# Mutational analysis of a nanobody modelled against TsaE

The target was the tRNA threonylcarbamoyladenosine biosynthesis protein TsaE from Bacteroidota.

Target sequence: MTENNFSQKITTLKGLEKAAKQLIDWFPDQRVFAFYGKMGAGKTTFIQAVCRILGTPDNVTSPTFALINEYKTETGNSIFHFDFYRIKDMEEAFDLGYEDYFYSGQHCLIEWPEKIEPLLPPKYVEVKIEVGKDEERFLSAKLV

Starting nanobody (numbered sequentially, not by an antibody scheme): EVQLVESGGGLVQAGGSLRLSCVASGIITDDLVLAWYRQPPGNERDWVATIYKTRTTYADSVKGRFTVSRDNAKNTLYLQMNSLEPEDTATYYCWDQTRRIWGQGTLVTVSS

Folding the sequences together gives this model.
Amino acid sequence: MTENNFSQKITTLKGLEKAAKQLIDWFPDQRVFAFYGKMGAGKTTFIQAVCRILGTPDNVTSPTFALINEYKTETGNSIFHFDFYRIKDMEEAFDLGYEDYFYSGQHCLIEWPEKIEPLLPPKYVEVKIEVGKDEERFLSAKLV
Amino acid sequence: EVQLVESGGGLVQAGGSLRLSCVASGIITDDLVLAWYRQPPGNERDWVATIYKTRTTYADSVKGRFTVSRDNAKNTLYLQMNSLEPEDTATYYCWDQTRRIWGQGTLVTVSS
């Protein structure tokens, strides 16, 4: 059984929500999710779906300039949404206090994790979003 | 291939101090992200402290009591642990976060 071998093809918005739920259910004990994909691959749109599955409002936007947004769930937990696209060096992540988030026990959803690869924790979920034909999306994920 | 070897663990009474060392078989530099983790008996490894260049950061549970440092000339990472509590009992691991290499661990037992 390849329990770390998660992949889904996404062609509709309903499929997007299903894939987000399946991702969370596949890794129920994991909190740090690093999302890889080219610009325009749909990382933020998919993260919006994940946030809805985790119980937040629909007003999720990429925090590209602020580096981090915090969303509260209905149960009072937090989701930390990172976008490192515009980070100039890893020291800015230390200025942000990234450890306080990554080791908080709360969900961390990270866009552009390659910008801070050495700062990722020992265990995290690597999520890859690839664009196929006709704007199809292929989601795969594994535990690192 | 780089190896990390921790030492300095042992039995200590609550309120005491220990200094852990982690010696790398290869060169360590300021560009490496280096960290200490600990694994309490029967639990997962928990983050303790990180050092990168001049920056040091700590888990809330150890702030003010633990200090991470390194001596690049000796290829050694240190963890100074003061005001130890029984809850600090764990196997302590050195972690080269950049290269993703674990040390073998050193046991710290804090008795009341």

All structures and binding outcomes described here were predicted by computer, not measured.

## K53D and T98S

The first mutant altered Lys53 in CDR2, which formed a salt bridge with target Glu91, and Thr98 in CDR3, which grazed target Pro118. It was predicted to bind worse than its parent, the starting design. Ser98 remained peripheral, whereas Asp53 placed a negative charge beside Glu91, and nanobody Tyr52 lost contact with that glutamate. Repulsion was the likelier cause, although the mutations were not separated.

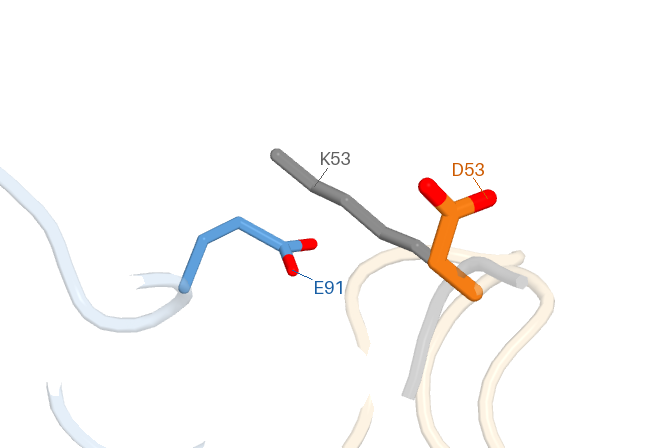
K53D beside target Glu91, with the old side chain in gray, the new one in orange and target residues in blue. The close-ups each come from a single predicted structure, whose polar contacts are dashed; the text counts only contacts that most of the models share.

## Y52V

Tyr52, in CDR2 of the nanobody, lay against the helical target residues Met90, Glu91 and Phe94. Its replacement by valine was strongly disfavored by the calculation. Val52 reached only Phe94, while nanobody Thr50 and Arg100 lost their packing against target Phe94 and Pro122, respectively. A short, branched side chain probably could not cover the surface spanned by the ring.

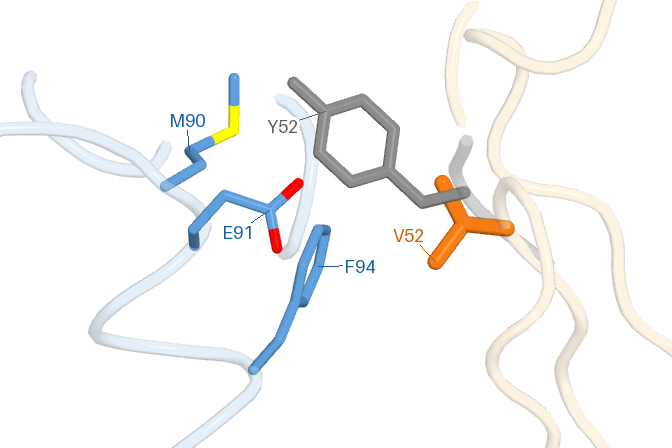
Y52V with target Met90, Glu91 and Phe94.

## Y52K

Lysine was next substituted for the tyrosine that covered target Met90, Glu91 and Phe94. Predicted binding was greatly reduced, and the nanobody could not be placed reliably. Although lysine might in principle pair with Glu91, a flexible, charged chain was presumably a poor partner for the nonpolar methionine and phenylalanine.

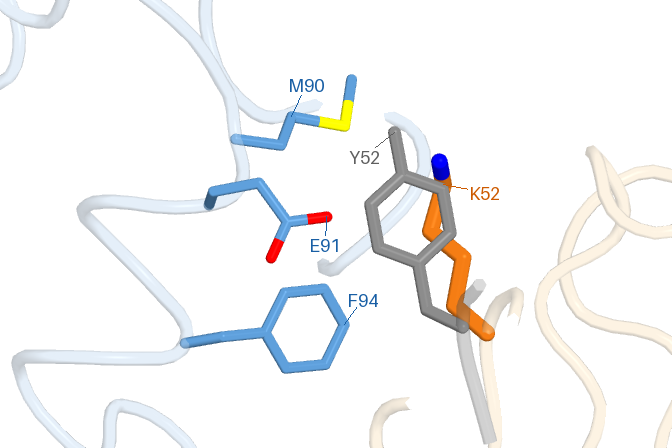
Y52K with target Met90, Glu91 and Phe94.

## Y52Q, K53R and R55K

This mutant changed the ring at Tyr52, the Lys53 salt bridge to target Glu91, and Arg55, which paired with target Glu91 and Asp95 and rested on Phe94. It was predicted to bind far worse, and no dependable complex emerged. Both positive charges were preserved, so suspicion fell on the missing ring, but the individual effects were unresolved.

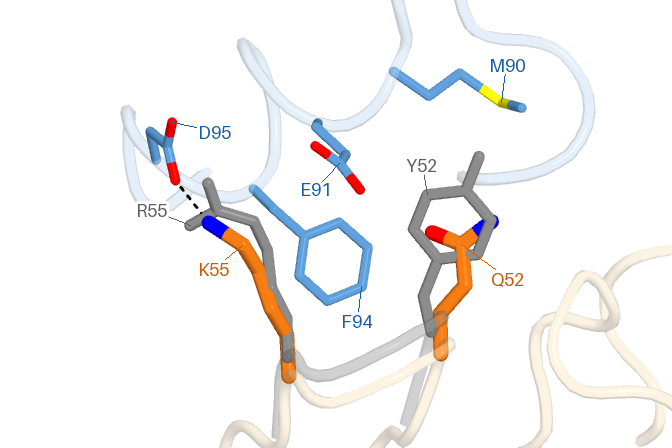
R55K and Y52Q with target Met90, Glu91, Phe94 and Asp95.

## Y52M and Q97V

Methionine replaced Tyr52 on the target helix, and valine replaced CDR3 Gln97, which lay against target Pro118 and Leu119 and hydrogen-bonded to the backbone of Pro118, Leu119 and Leu120. The calculation strongly disfavored the pair and left the binding mode uncertain. Methionine lacks a flat face and valine cannot form side-chain hydrogen bonds, so either mutation could have contributed.

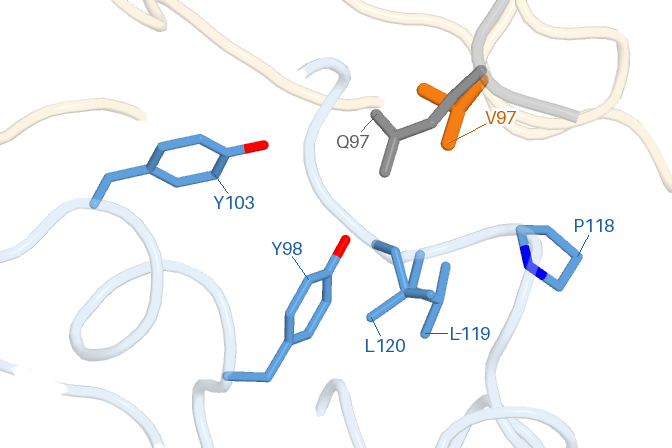
Q97V with target Tyr98, Tyr103, Pro118, Leu119 and Leu120.

## R100L

Arg100 in CDR3 hydrogen-bonded to the backbone of the target loop at Pro121 and Pro122, and also leaned on the latter. Leucine here was predicted to weaken binding. It made no lasting contact, probably because it lacked arginine's reach and hydrogen-bond donors. New interactions of nanobody Arg55 with the target Glu91 backbone, and of Thr57 with target Phe94, did not compensate.

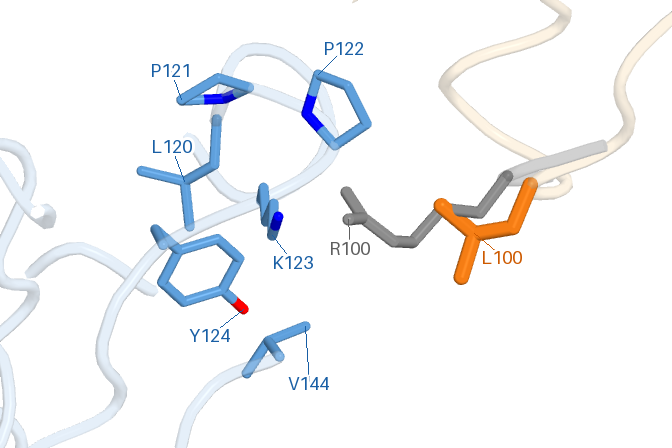
R100L with target Leu120, Pro121, Pro122, Lys123, Tyr124 and Val144.

## Y52A and R55N

Two CDR2 side chains were shortened: Tyr52, which covered target Met90, Glu91 and Phe94, and Arg55, which bridged to Glu91 and Asp95. Predicted binding fell sharply, with no trustworthy arrangement of the proteins. Losing a ring and a charge together probably left little to hold this helix.

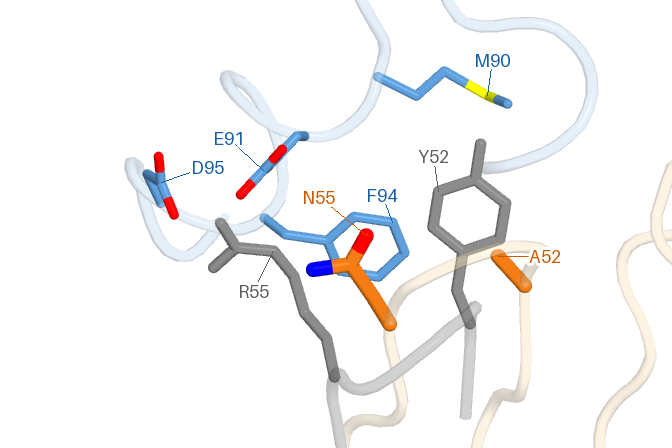
R55N and Y52A with target Met90, Glu91, Phe94 and Asp95.

## V33N, Y52T and T57E

In the parent, CDR1 Val33 touched target Leu119, Tyr52 lay across the helix bearing Phe94, and CDR2 Thr57 hydrogen-bonded to target Glu99. Mutating all three was predicted to weaken binding greatly, and the model settled on no clear orientation. Besides removing the ring, the mutations would have put a polar group against Leu119 and an acid near Glu99, each a plausible liability.

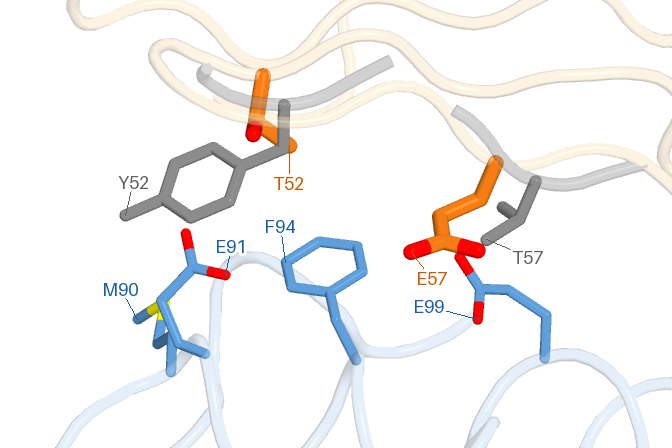
T57E and Y52T with target Met90, Glu91, Phe94 and Glu99.

## Y52Q

Glutamine was now introduced alone in place of Tyr52, the partner of target Met90, Glu91 and Phe94. This mutant was predicted to bind far worse. Gln52 retained only Phe94, and the nanobody also lost contacts from Val33 to Leu119, Thr50 to Phe94 and Arg55 to Asp95. The ring therefore appeared to help seat the wider interface, and its loss could have sufficed to explain the earlier mutant containing Y52Q.

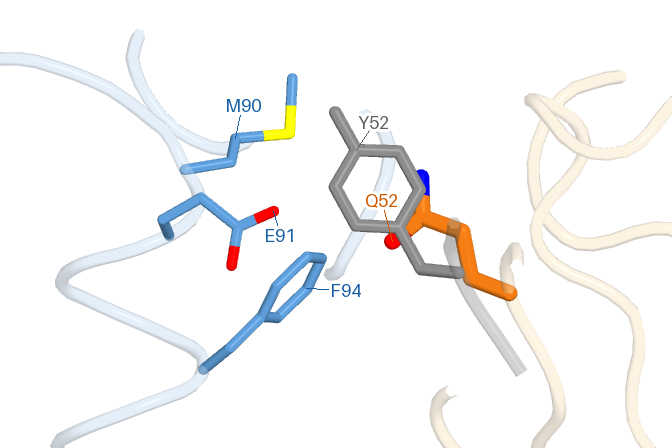
Y52Q with target Met90, Glu91 and Phe94.

## Q97W

Tryptophan replaced nanobody Gln97, which bonded to the target backbone from Pro118 to Leu120. Predicted binding was reduced. Trp97 engaged only Pro118, by packing and a backbone hydrogen bond. Nanobody Lys53 gained a salt bridge to Asp89 and Thr57 reached Phe94, but the Thr57 bond to Glu99, the Trp95 contact with Pro122 and the Arg100 bond to Pro121 disappeared. The bulky indole may have displaced its neighbours.

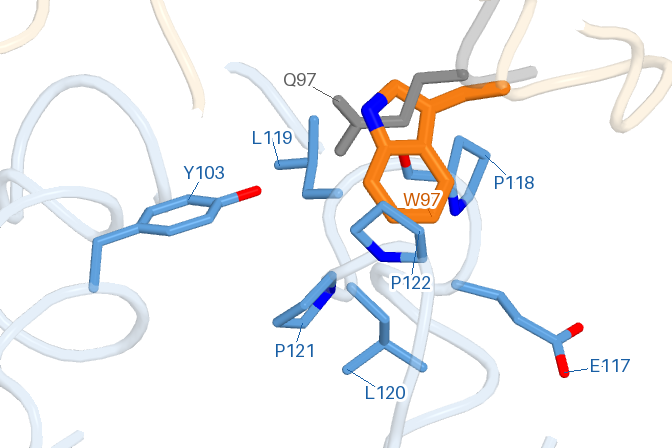
Q97W with target Tyr103 and the stretch from Glu117 to Pro122.

## Q97L

The same glutamine, which both touched and hydrogen-bonded to the target around Pro118 and Leu119, was changed to leucine. The calculation disfavored this mutant. Leu97 preserved the packing, and nanobody Thr57 gained contact with target Phe94, but the backbone bonds from position 97 were gone. Their loss, with nothing sufficient to replace them, may have explained the result.

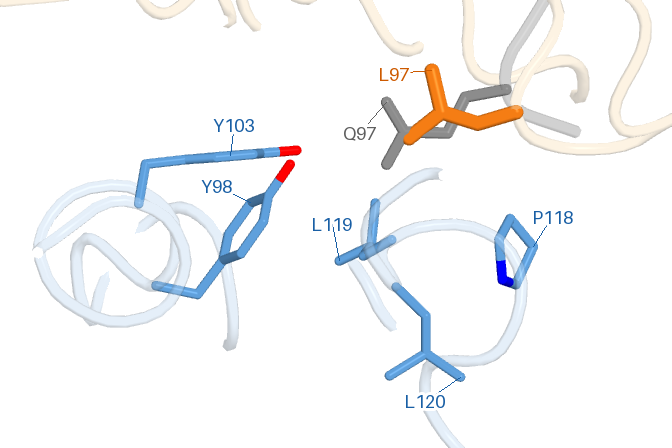
Q97L with target Tyr98, Tyr103, Pro118, Leu119 and Leu120.

## R55Y and R100N

Two nanobody arginines were replaced: Arg55, salt-bridged to target Glu91 and Asp95, and Arg100, bonded to the backbone of Pro121 and Pro122. Predicted binding was improved, and this mutant became the parent. Tyr55 lay against Glu91, Phe94 and Asp95 and hydrogen-bonded to the last, whereas Asn100 made no persistent contact. Nanobody Glu44 gained a salt bridge to target Lys123, while Gln97 lost its Pro118 packing and its hold on Leu119. A second ring on the helix was a plausible source of the gain, though neither mutation was tested alone.

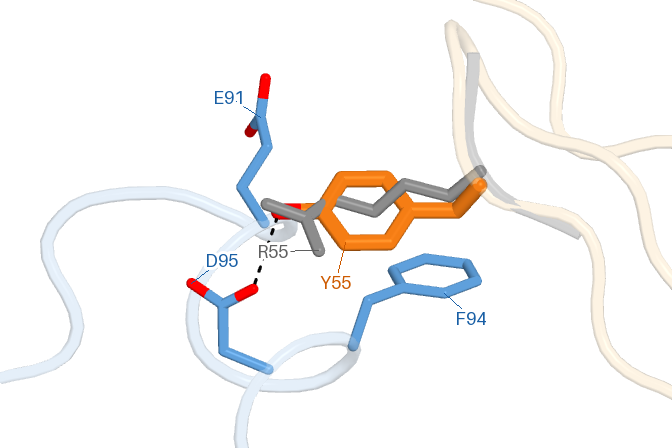
R55Y with target Glu91, Phe94 and Asp95.

## T57V

Nanobody Thr57, which touched and hydrogen-bonded to target Glu99, was exchanged for the similarly shaped valine. The mutation was predicted to strengthen binding and was carried forward. Val57 gave up the hydrogen bond but stayed against Glu99 and also contacted Phe94. A methyl group probably suited the edge of this hydrophobic patch better than a hydroxyl, which water could satisfy just as well.

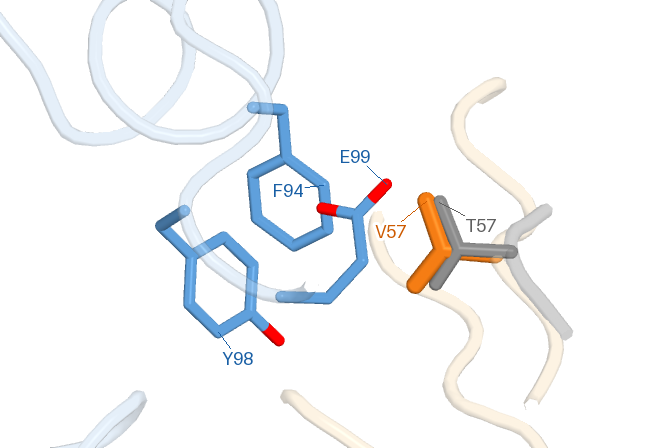
T57V with target Phe94, Tyr98 and Glu99.

## Y55A

Nanobody Tyr55, which covered target Glu91, Phe94 and Asp95, was cut back to alanine. The calculation strongly disfavored the truncation. Ala55 touched only Phe94. Nanobody Lys53 switched from Glu91 to Asp89, Tyr52 also bonded to Asp89, and Val57 reached target Tyr98. These shifts suggested that a large side chain at position 55 helped keep CDR2 aligned on the helix.

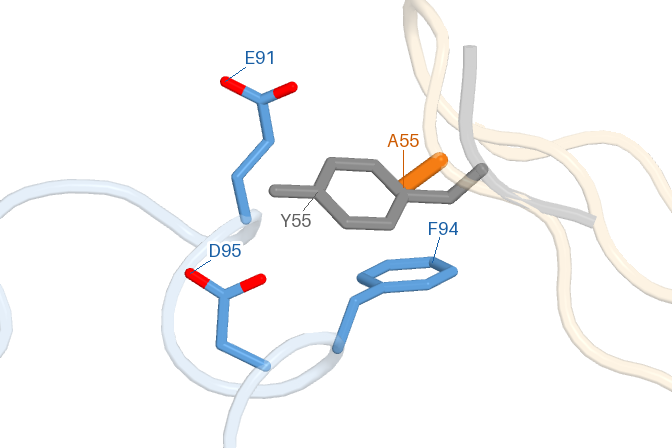
Y55A with target Glu91, Phe94 and Asp95.

## Y52K, Y55L and T98I

This mutant replaced both CDR2 tyrosines flanking target Phe94, together with Thr98, which only brushed target Pro118. It was predicted to bind far worse and yielded no reliable binding geometry. Y52K alone had behaved similarly in the starting design, so little could be inferred about Leu55 or Ile98.

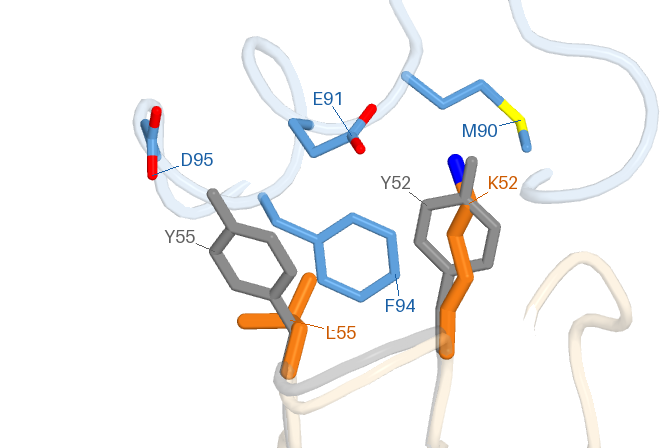
Y52K and Y55L with target Met90, Glu91, Phe94 and Asp95, the mutant laid onto the parent's pose.

## W95M, Q97M and N100R

Three CDR3 residues were changed: Trp95, which rested on target Pro121 and Pro122; Gln97, then bonded to the backbone of Pro118 and Leu120; and Asn100, which had no stable partner. The combination was favored by the calculation and became the parent. Met95 kept Pro122, Met97 only skimmed the loop and target Tyr103, and nanobody Tyr55 lost its packing on Asp95. The restored Arg100 hydrogen-bonded to the backbone of Glu117, Leu120 and Pro121. It may have taken over the glutamine's role on this loop, but no single mutation could be credited.

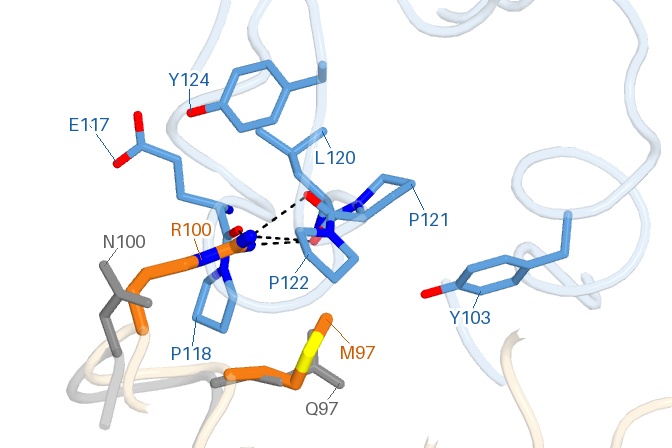
Q97M and N100R with target Tyr103, Glu117, Pro118, Leu120, Pro121, Pro122 and Tyr124.

## Y52F

Phenylalanine removed only the hydroxyl from nanobody Tyr52, which still lay on target Met90, Glu91 and Phe94. Predicted binding was essentially unchanged, and the parent was retained. Phe52 made the same contacts, implying that the aromatic ring mattered and the hydroxyl was dispensable.

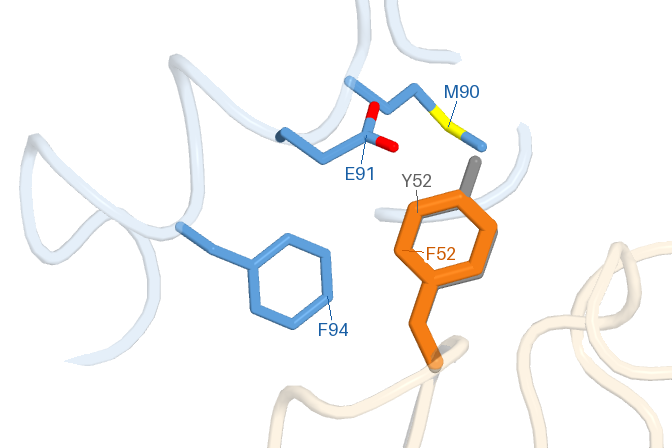
Y52F with target Met90, Glu91 and Phe94.

## The resulting design and the preferences of TsaE

The best design carried R55Y, T57V, W95M and Q97M, with position 100 returned to arginine. It was predicted to bind far better than the starting nanobody, and its interface was modelled with confidence.

Final sequence: EVQLVESGGGLVQAGGSLRLSCVASGIITDDLVLAWYRQPPGNERDWVATIYKTYTVYADSVKGRFTVSRDNAKNTLYLQMNSLEPEDTATYYCMDMTRRIWGQGTLVTVSS

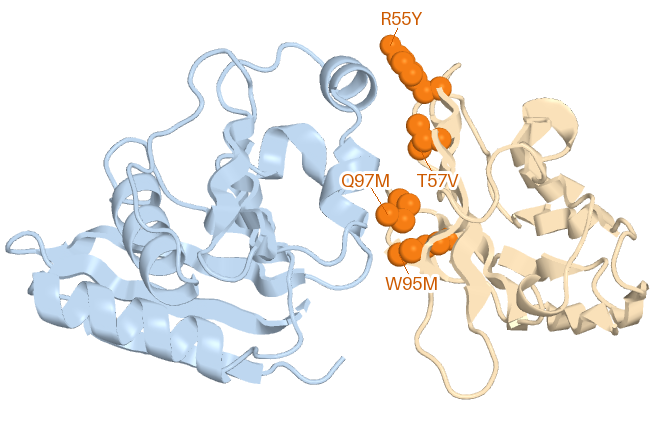
The final complex, with the target in pale blue, the nanobody in pale orange and side chains differing from the start as orange spheres.

The predictions favored, above all, aromatic coverage of the target surface around Phe94. Nanobody position 52 needed tyrosine or phenylalanine against Met90, Glu91 and Phe94. Position 55 suited a large residue able to reach Asp95, with tyrosine in the best designs, and valine was preferred to threonine at 57. Lys53 complemented the negative charge of target Glu91.

On the target stretch from Glu117 to Pro122, the predictions favored backbone hydrogen bonding, finally supplied by Arg100, alongside nonpolar contacts from nanobody Val33, Met95 and Trp102. In the framework, Tyr37 bonded to target Tyr103 and Trp47 lay against Glu99 and Tyr103, although neither was mutated.

The calculations argued against nonaromatic residues at nanobody position 52, alanine at 55, and lone substitutions of leucine or tryptophan at 97 or leucine at 100. Acidic residues facing the target's carboxylates also appeared unfavorable, although they were introduced only alongside other mutations. One such pairing, nanobody Asp60 near target Asp100, remained in the final model and was not tested.